Client: The target is an OB domain-containing protein from Methanocella paludicola: MSQVVRRSLQKFYSKKLNKPRVYVGRLGDISFYRKKDGYRVLVSDVSLETGEPIADHLWIRSEVLPQTMGLTIGDIIRFTGIVQNYRKEDGSMDFGVDVVQESFAKGVMAI

The starting design is an 87-residue minibinder: DEPFEVDGLKFKSMKDFEKKAVEVAKKLAETEEAKKKIEDFEEALKVLKEIAKEPKVFLRELRKVLRFQFGEEFLKRFEKALKKAVQ

The predicted pose of the binder on its target:
């Protein structure tokens, strides 16, 4: 299931341009980002703002707490991000979304 | 929970630290724009208390929140006022 959803992100990467796209998901758990400044934010049931499903969950990096922008765990949020590939700890490659700083906002469910 | 000291500031507990931080920020938030941000600040501190267990880490992140929400001048005033509040 998660592998199929990650392939949705892969297609955006292979288009050669890291174009910003708007995503929607549900704000979840927050923790510190490892050795780098910032927070690791869980977002679940992620789709494009047009409704296309993207991922069951994504861990995204934020330099600030979403709460400082009026967001609460459980909120539907929207954010702008650029697909990047990452090296996982096992050496394999995967795809995630680098969020454009300060793009977090309250979102609406796609119809 | 036991009393602790961080950067020369003494607190009875992390709850005490959070409470005093909110109280000081409320006192300094004079504009309507700043007052509207206090609720967001309170929610941010609740999260920080859960993830930043060490007082030193909490204080570091608190400064980042204050700088982001209210700016450098507010942060400087906050630190001065916090020192007086916990002497």
């Amino acid at each position: 299931m998660s592998q199929v959803v990650r392939r949705s992100l892969q297609k955006f990467y292979s288009k050669k341009l890291n174009k910003p796209r708007v995503y929607v998901g549900r704000l979840g758990d927050i923790s510190f980002y490892r050795k780098k400044d910032g927070y690791r934010v869980l977002v679940s049931d992620v789709s494009l703002e047009t409704g296309e499903p993207i991922a069951d969950h994504l861990w995204i990096r934020s330099e600030v707490l979403p709460q400082t922008m009026g967001l609460t765990i459980g909120d539907i949020i929207r954010f702008t991000g650029i697909v990047q590939n990452y090296r996982k700890e096992d050496g394999s490659m995967d795809f995630g979304v680098d969020v454009v700083q300060e793009s977090f906002a309250k979102g609406v469910m796609a119809i | 929970d036991e009393p602790f000291e961080v950067d020369g500031l003494k607190f009875k507990s992390m709850k005490d630290f959070e409470k005093k931080a909110v109280e000081v920020a409320k006192k300094l938030a004079e504009t309507e724009e700043a007052k509207k941000k206090i609720e967001d600040f309170e929610e941010a501190l609740k999260v920080l208390k859960e993830i930043a267990k060490e007082p030193k880490v909490f204080l570091r992140e608190l400064r980042k929140v204050l700088r982001f929400q209210f700016g450098e001048e507010f942060l400087k005033r906050f630190e001065k006022a916090l020192k007086k509040a916990v002497q």

How does it sit?

Consultant: Mainly on its second and third helices. Binder I51, A52, V57 and E61 surround target F32, with E61 hydrogen-bonding to target Y39. Binder E43, V47 and L48 cover target I30, L65 and Q67, while binder D40, V65, F68 and Q69 gather around target T68. All structures and binding effects here come from evaluating computed interfaces, not from measurement.

Client: As a first step, do D40→T and E61→W help or hurt?

Consultant: They hurt predicted binding badly. Tryptophan replaces the carboxylate that bonded to target Y39, but the variant has no reliable placement, so its new contacts are unknown.

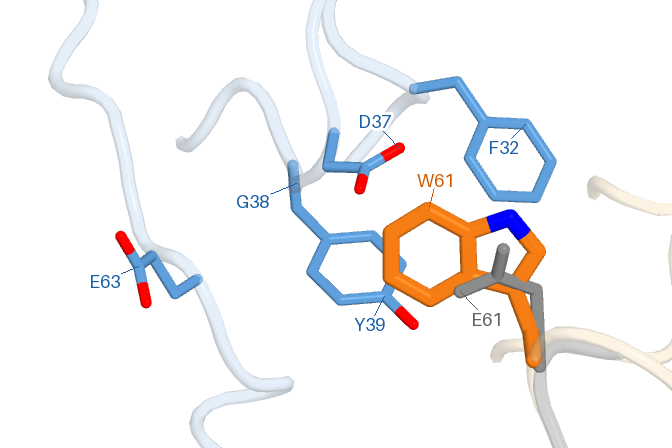
E61→W overlaid on the earlier pose, old side chain gray and new orange, with target F32, D37, Y39 and neighbours blue. Throughout, dashed lines are the polar contacts of just the one model drawn; some don't hold up in repeat predictions, and the text doesn't count them.

Client: Verdict on A52→F, E61→Y and F68→H?

Consultant: Strongly detrimental in the prediction, with no dependable pose. Two new rings may crowd target F32, and histidine may poorly replace phenylalanine against target V64, T68 and M69.

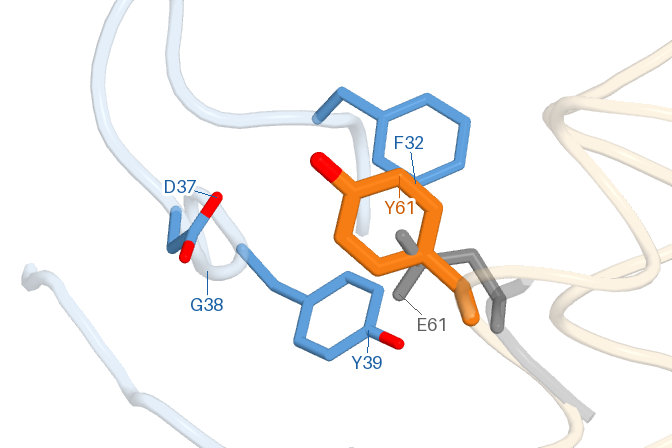
E61→Y overlaid on the earlier pose, near target F32, D37 and Y39.

Client: Is binding better after D40→G, A44→I and Q69→V?

Consultant: No, it's predicted to be far worse. All three positions start beside target T68. Glycine could loosen helix 2 and isoleucine could crowd the interface, but the new pose is uncertain.

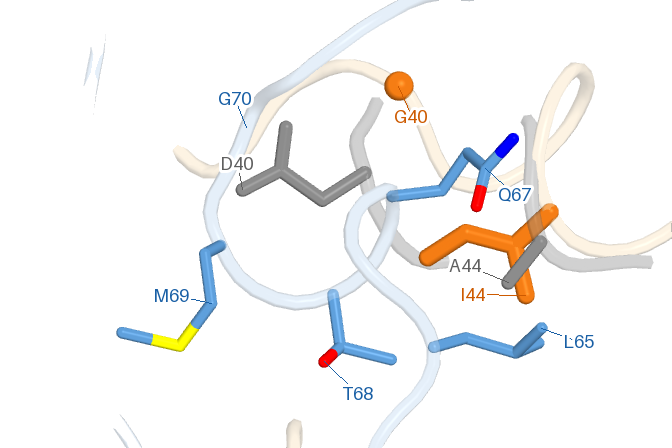
A44→I and D40→G beside target L65, Q67 and T68.

Client: Do D40→S, I51→T and F68→T help or hurt?

Consultant: They hurt heavily, as modelled. No clear pose emerges; the small, polar threonines probably give up hydrophobic cover over target F32, Y39, V64 and M69.

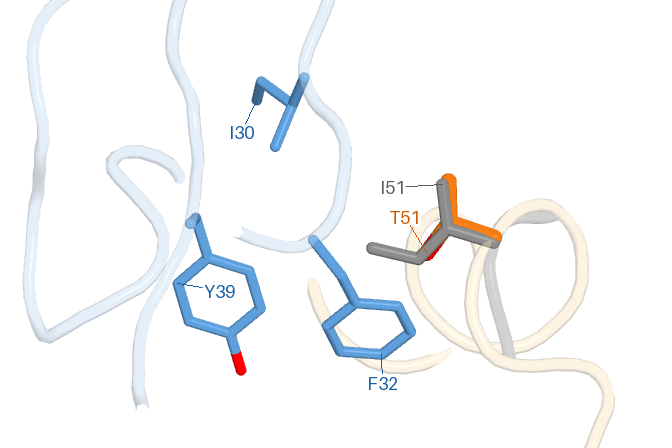
I51→T overlaid on the earlier pose, near target I30, F32 and Y39.

Client: Verdict on K64→N, F68→M and Q69→H?

Consultant: Detrimental, by prediction. Histidine adds a hydrogen bond to the backbone of target T68, but methionine keeps only target V64 of phenylalanine's three partners. Binder V65 also leaves target T68, and asparagine finds no lasting contact. The lost packing seems to outweigh the bond.

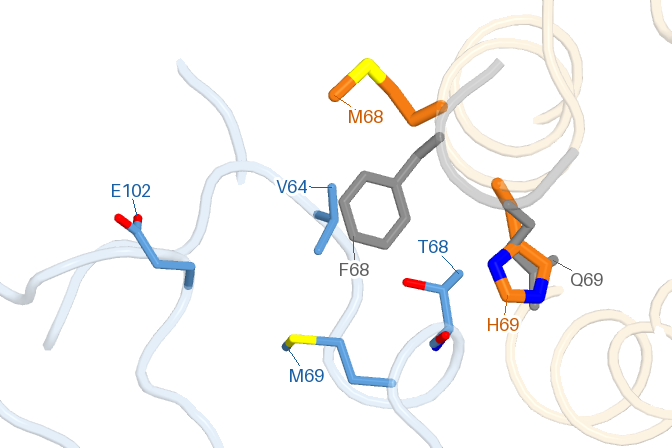
F68→M and Q69→H beside target V64, T68 and M69.

Client: Is binding better after D40→H, V47→W and I51→L?

Consultant: No, it's expected to be much worse. Valine rests against target I30 and Q67, where tryptophan may not fit, though there is no trustworthy pose to check.

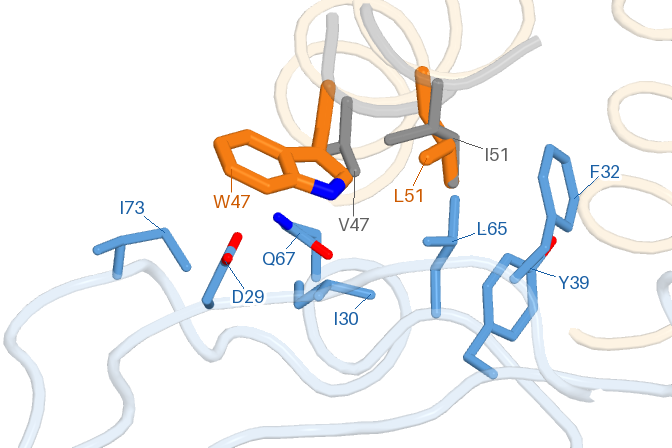
I51→L and V47→W near target I30, F32, Y39 and Q67.

Client: Do L48→Y, K64→R and F68→M help or hurt?

Consultant: They hurt greatly in the prediction, leaving the placement unresolved. Tyrosine may be too large for leucine's spot on target L65, and binder position 68 again loses its ring.

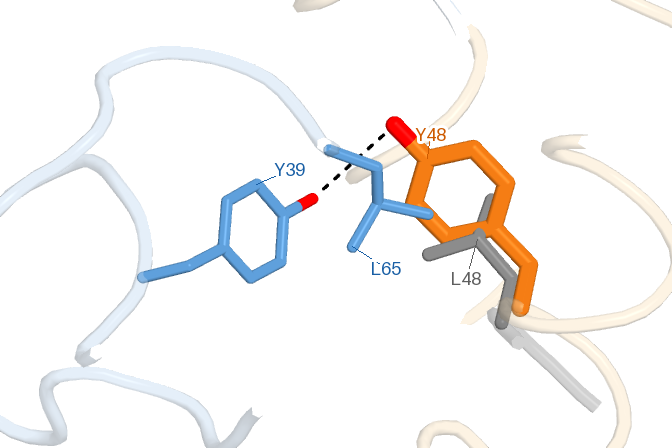
L48→Y beside target Y39 and L65.

Client: Verdict on D40→N and V57→L?

Consultant: Beneficial, as computed, and both edits enter the running best. Asparagine stays against target T68 without aspartate's charge. The longer leucine keeps target F32 and reaches target K36, whose backbone now hydrogen-bonds to binder R60. Either edit could be responsible.

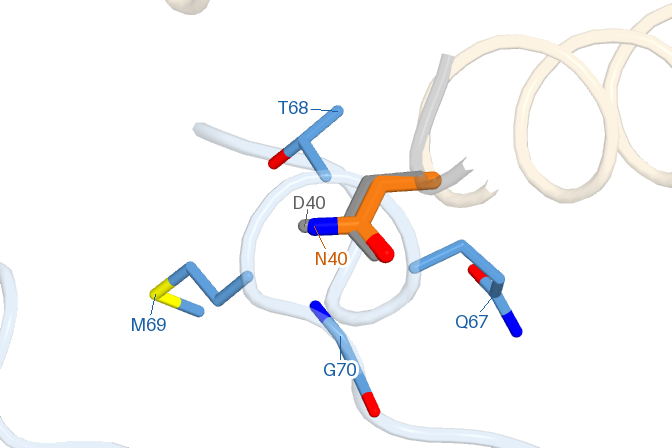
D40→N beside target Q67, T68, M69 and G70.

Client: Is binding better after adding S13→G, E43→K and E61→H?

Consultant: Better, yes, by prediction, and all three carry forward. Lysine keeps target Q67 and adds hydrogen bonds to target T72 and the G70 backbone, plausibly because its amine donates where glutamate cannot. Histidine keeps target F32 and the Y39 bond, adding packing against Y39 and a bond to the target K36 backbone.

Binder K64 now bonds to the target D37 backbone and forms a salt bridge with target E63, though binder I51 leaves target Y39. Binder loop position 13 has no stable contact either way.

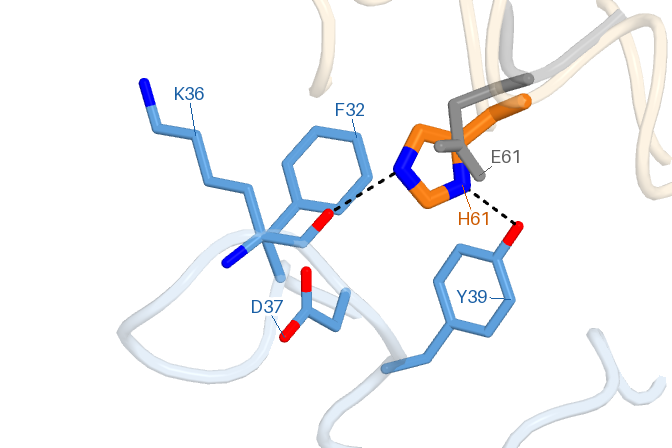
E61→H among target F32, K36, D37 and Y39.

Client: Do M14→S, I51→D and Q69→R help or hurt?

Consultant: They hurt modelled binding severely, and no convincing pose remains. Binder I51 lies against target I30, S31 and F32, where burying a charge is probably costly. Binder M14 is outside the interface but might support the fold.

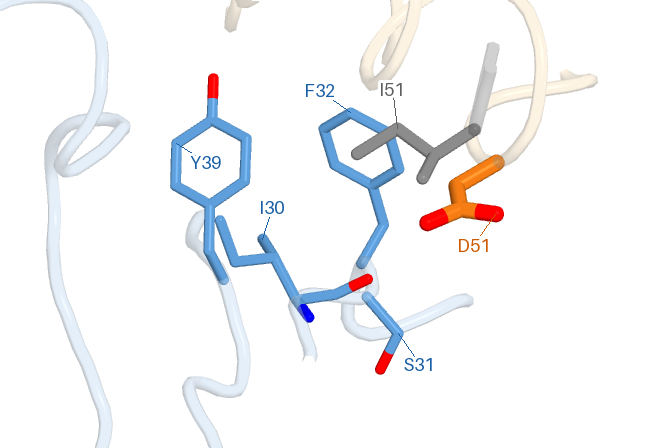
I51→D beside target I30, S31, F32 and Y39.

Client: Verdict on V47→I and K64→I?

Consultant: Very detrimental, as predicted. Binder position 47 still touches target I30 and Q67, but position 64 loses its bonds to target D37 and E63, which isoleucine's side chain cannot make. Binder K43 also loses target G70. These polar losses are the likelier cause.

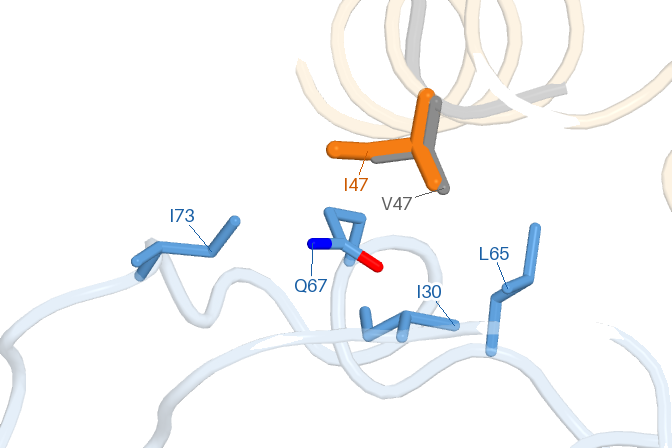
V47→I near target I30, L65, Q67 and I73.

Client: Is binding better after A21→S, A52→L and Q69→L?

Consultant: Better, yes, in the prediction, making this the running best. The leucines keep the old partners, target F32 and T68 respectively, with more hydrophobic surface; the serine stays off the interface. Binder V47 gains target L65, and binder L48 and I51 gain target Y39. That fuller packing may outweigh two losses: binder K64's bridge to target E63 and binder V65's packing against target T68.

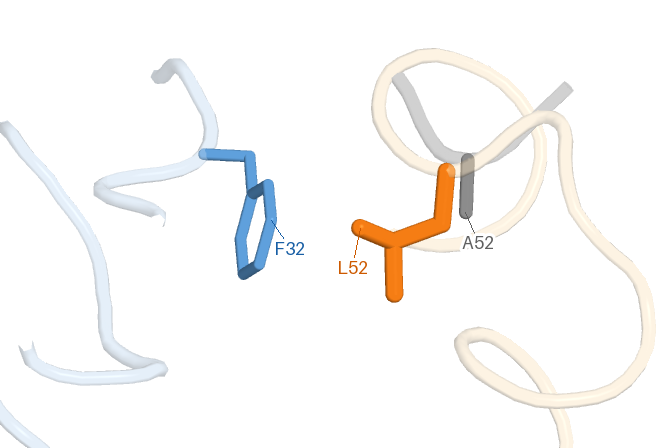
A52→L beside target F32.

Client: Do R60→N, H61→M and L69→Y help or hurt?

Consultant: They hurt badly, as computed. In the running best, binder R60 forms a salt bridge with target D37, and binder H61 hydrogen-bonds to target D37 and Y39. The replacements probably dismantle this network, though their placement is uncertain.

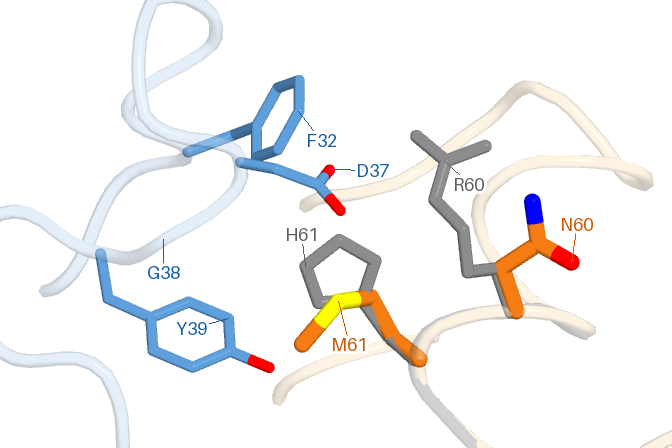
H61→M and R60→N overlaid on the earlier pose, near target F32, D37 and Y39.

Client: Verdict on N40→H, I51→M and H61→G?

Consultant: Highly detrimental to predicted binding, with no settled pose. Glycine removes the ring lying against target F32, D37 and Y39, and binder N40's bond to the target T68 backbone may go too.

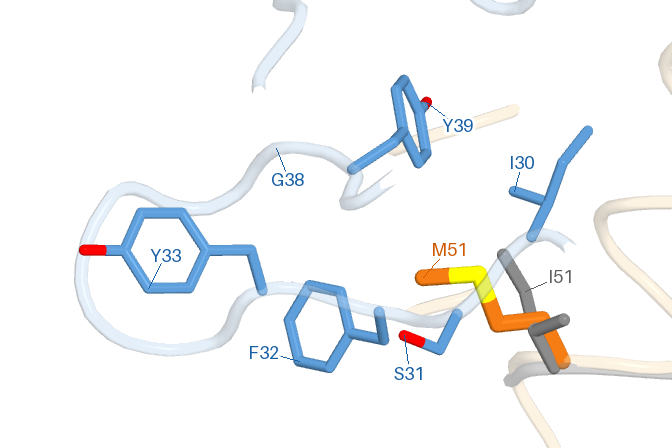
I51→M overlaid on the earlier pose, near target I30, S31, F32 and Y39.

Client: Is binding better after N40→E, V47→L and L57→P?

Consultant: No, it's modelled as far worse, and the new contacts can't be determined. Proline may distort helix 3 where leucine meets target F32, while glutamate returns a negative charge beside target T68.

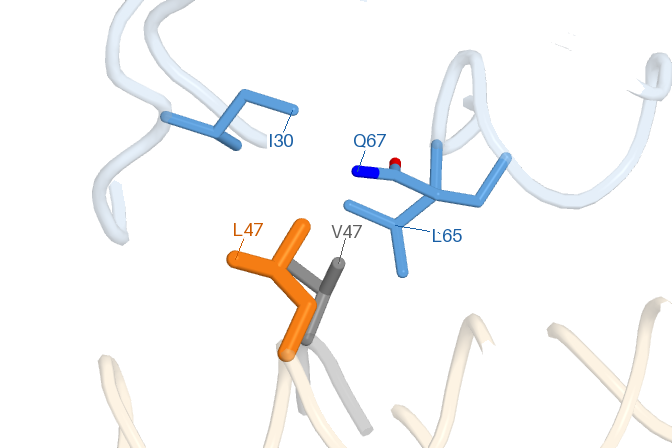
V47→L near target I30, L65 and Q67.

Client: Do R60→K and V65→D help or hurt?

Consultant: They hurt a great deal, by prediction. Lysine keeps the bridge to target D37, and aspartate even hydrogen-bonds to target T68. But binder K43 loses both hydrogen bonds, and binder V47 leaves target I30. Accommodating the new charge may shift the binder.

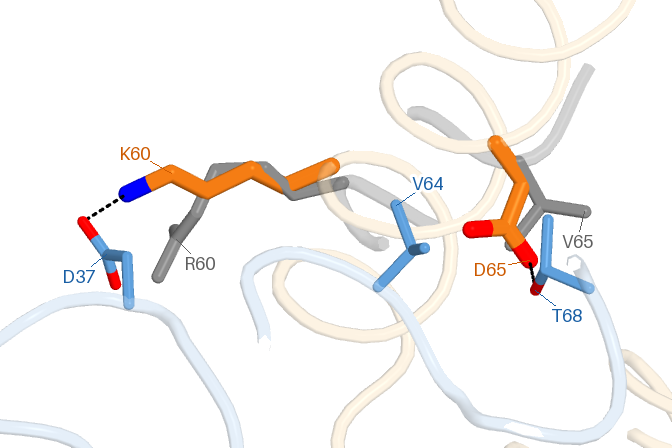
V65→D and R60→K with target D37, V64 and T68.

Client: Verdict on K43→V, I51→Y and V65→Q?

Consultant: Strongly detrimental, as modelled. Valine keeps target Q67 but loses the bonds to target G70 and T72. Tyrosine trades target I30, S31 and Y39 for F32, and binder E54 loses its salt bridge to target R34. Glutamine's new bonds to target Y39, L65 and T68 apparently cannot compensate.

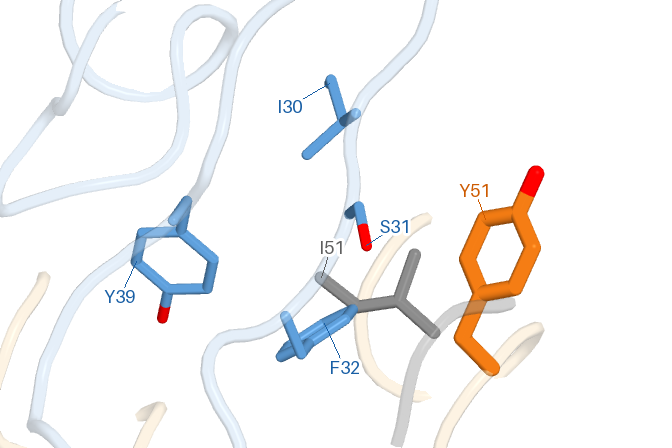
I51→Y beside target I30, S31, F32 and Y39.

Client: Is binding better after K43→T and H61→W?

Consultant: No, this step is predicted to be much worse and yields no reliable pose. Threonine is probably too short to reach target G70 and T72, and tryptophan may be too bulky beside target D37 and Y39.

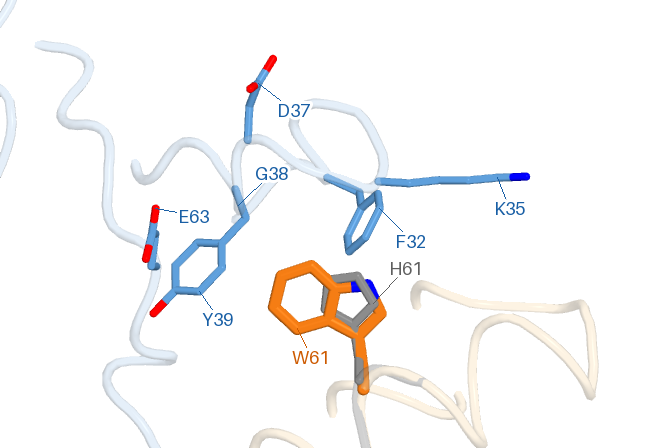
H61→W near target F32, D37, Y39 and E63.

Client: Do K43→L, L48→V and L69→P help or hurt?

Consultant: They hurt computed binding sharply. Leucine touches target Q67 without lysine's hydrogen bonds, the shorter valine only grazes target Y39 and L65, and binder K64 loses a salt bridge to target D37. Proline still meets target T68 but may strain its helix.

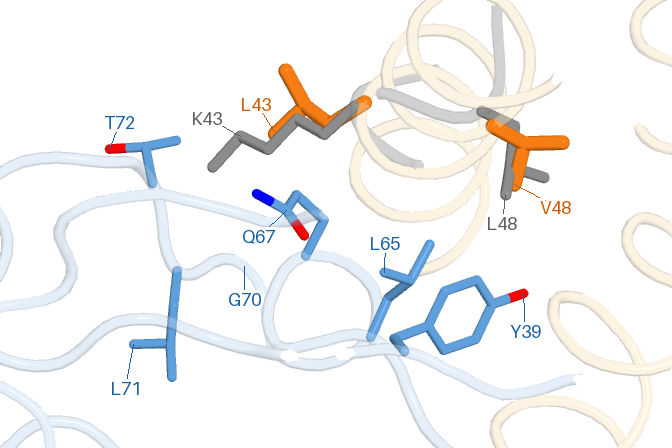
K43→L and L48→V with target Y39, L65, Q67, G70 and T72.

Client: Which design comes out best overall?

Consultant: The one carrying S13→G, A21→S, D40→N, E43→K, A52→L, V57→L, E61→H and Q69→L. It is predicted to bind far better than the start, with a confidently modelled interface: DEPFEVDGLKFKGMKDFEKKSVEVAKKLAETEEAKKKIENFEKALKVLKEILKEPKLFLRHLRKVLRFLFGEEFLKRFEKALKKAVQ

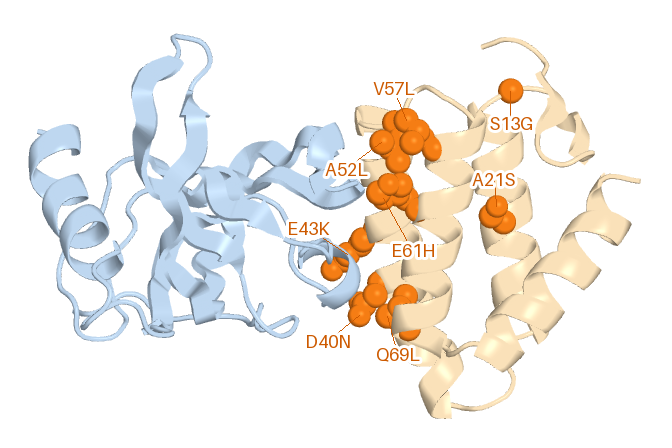
The final complex, target pale blue and binder pale orange, with side chains that differ from the start as orange spheres.

Client: So what does this target want from a binder?

Consultant: The predictions favor a hydrophobic centre: binder V47, L48 and I51 over target I30, Y39 and L65, leucines at binder 52 and 57 against target F32, and binder F68 and L69 around target T68.

Around that centre they favor hydrogen-bond donors and complementary charges. On one side, binder N40 bonds to target T68, and binder K43 to target G70 and T72. On the other, binder H61 bonds to target D37 and Y39, binder R60 and K64 pair with target D37, and binder E54 pairs with target R34.

They disfavor variants with large aromatics at binder 47, 48, 51 or 61, aspartate at 51 or 65, proline in helix 3, or loss of K43, H61, K64 or F68, and an added hydrogen bond doesn't guarantee a gain. Every step combines edits, so these preferences are inferences about each position.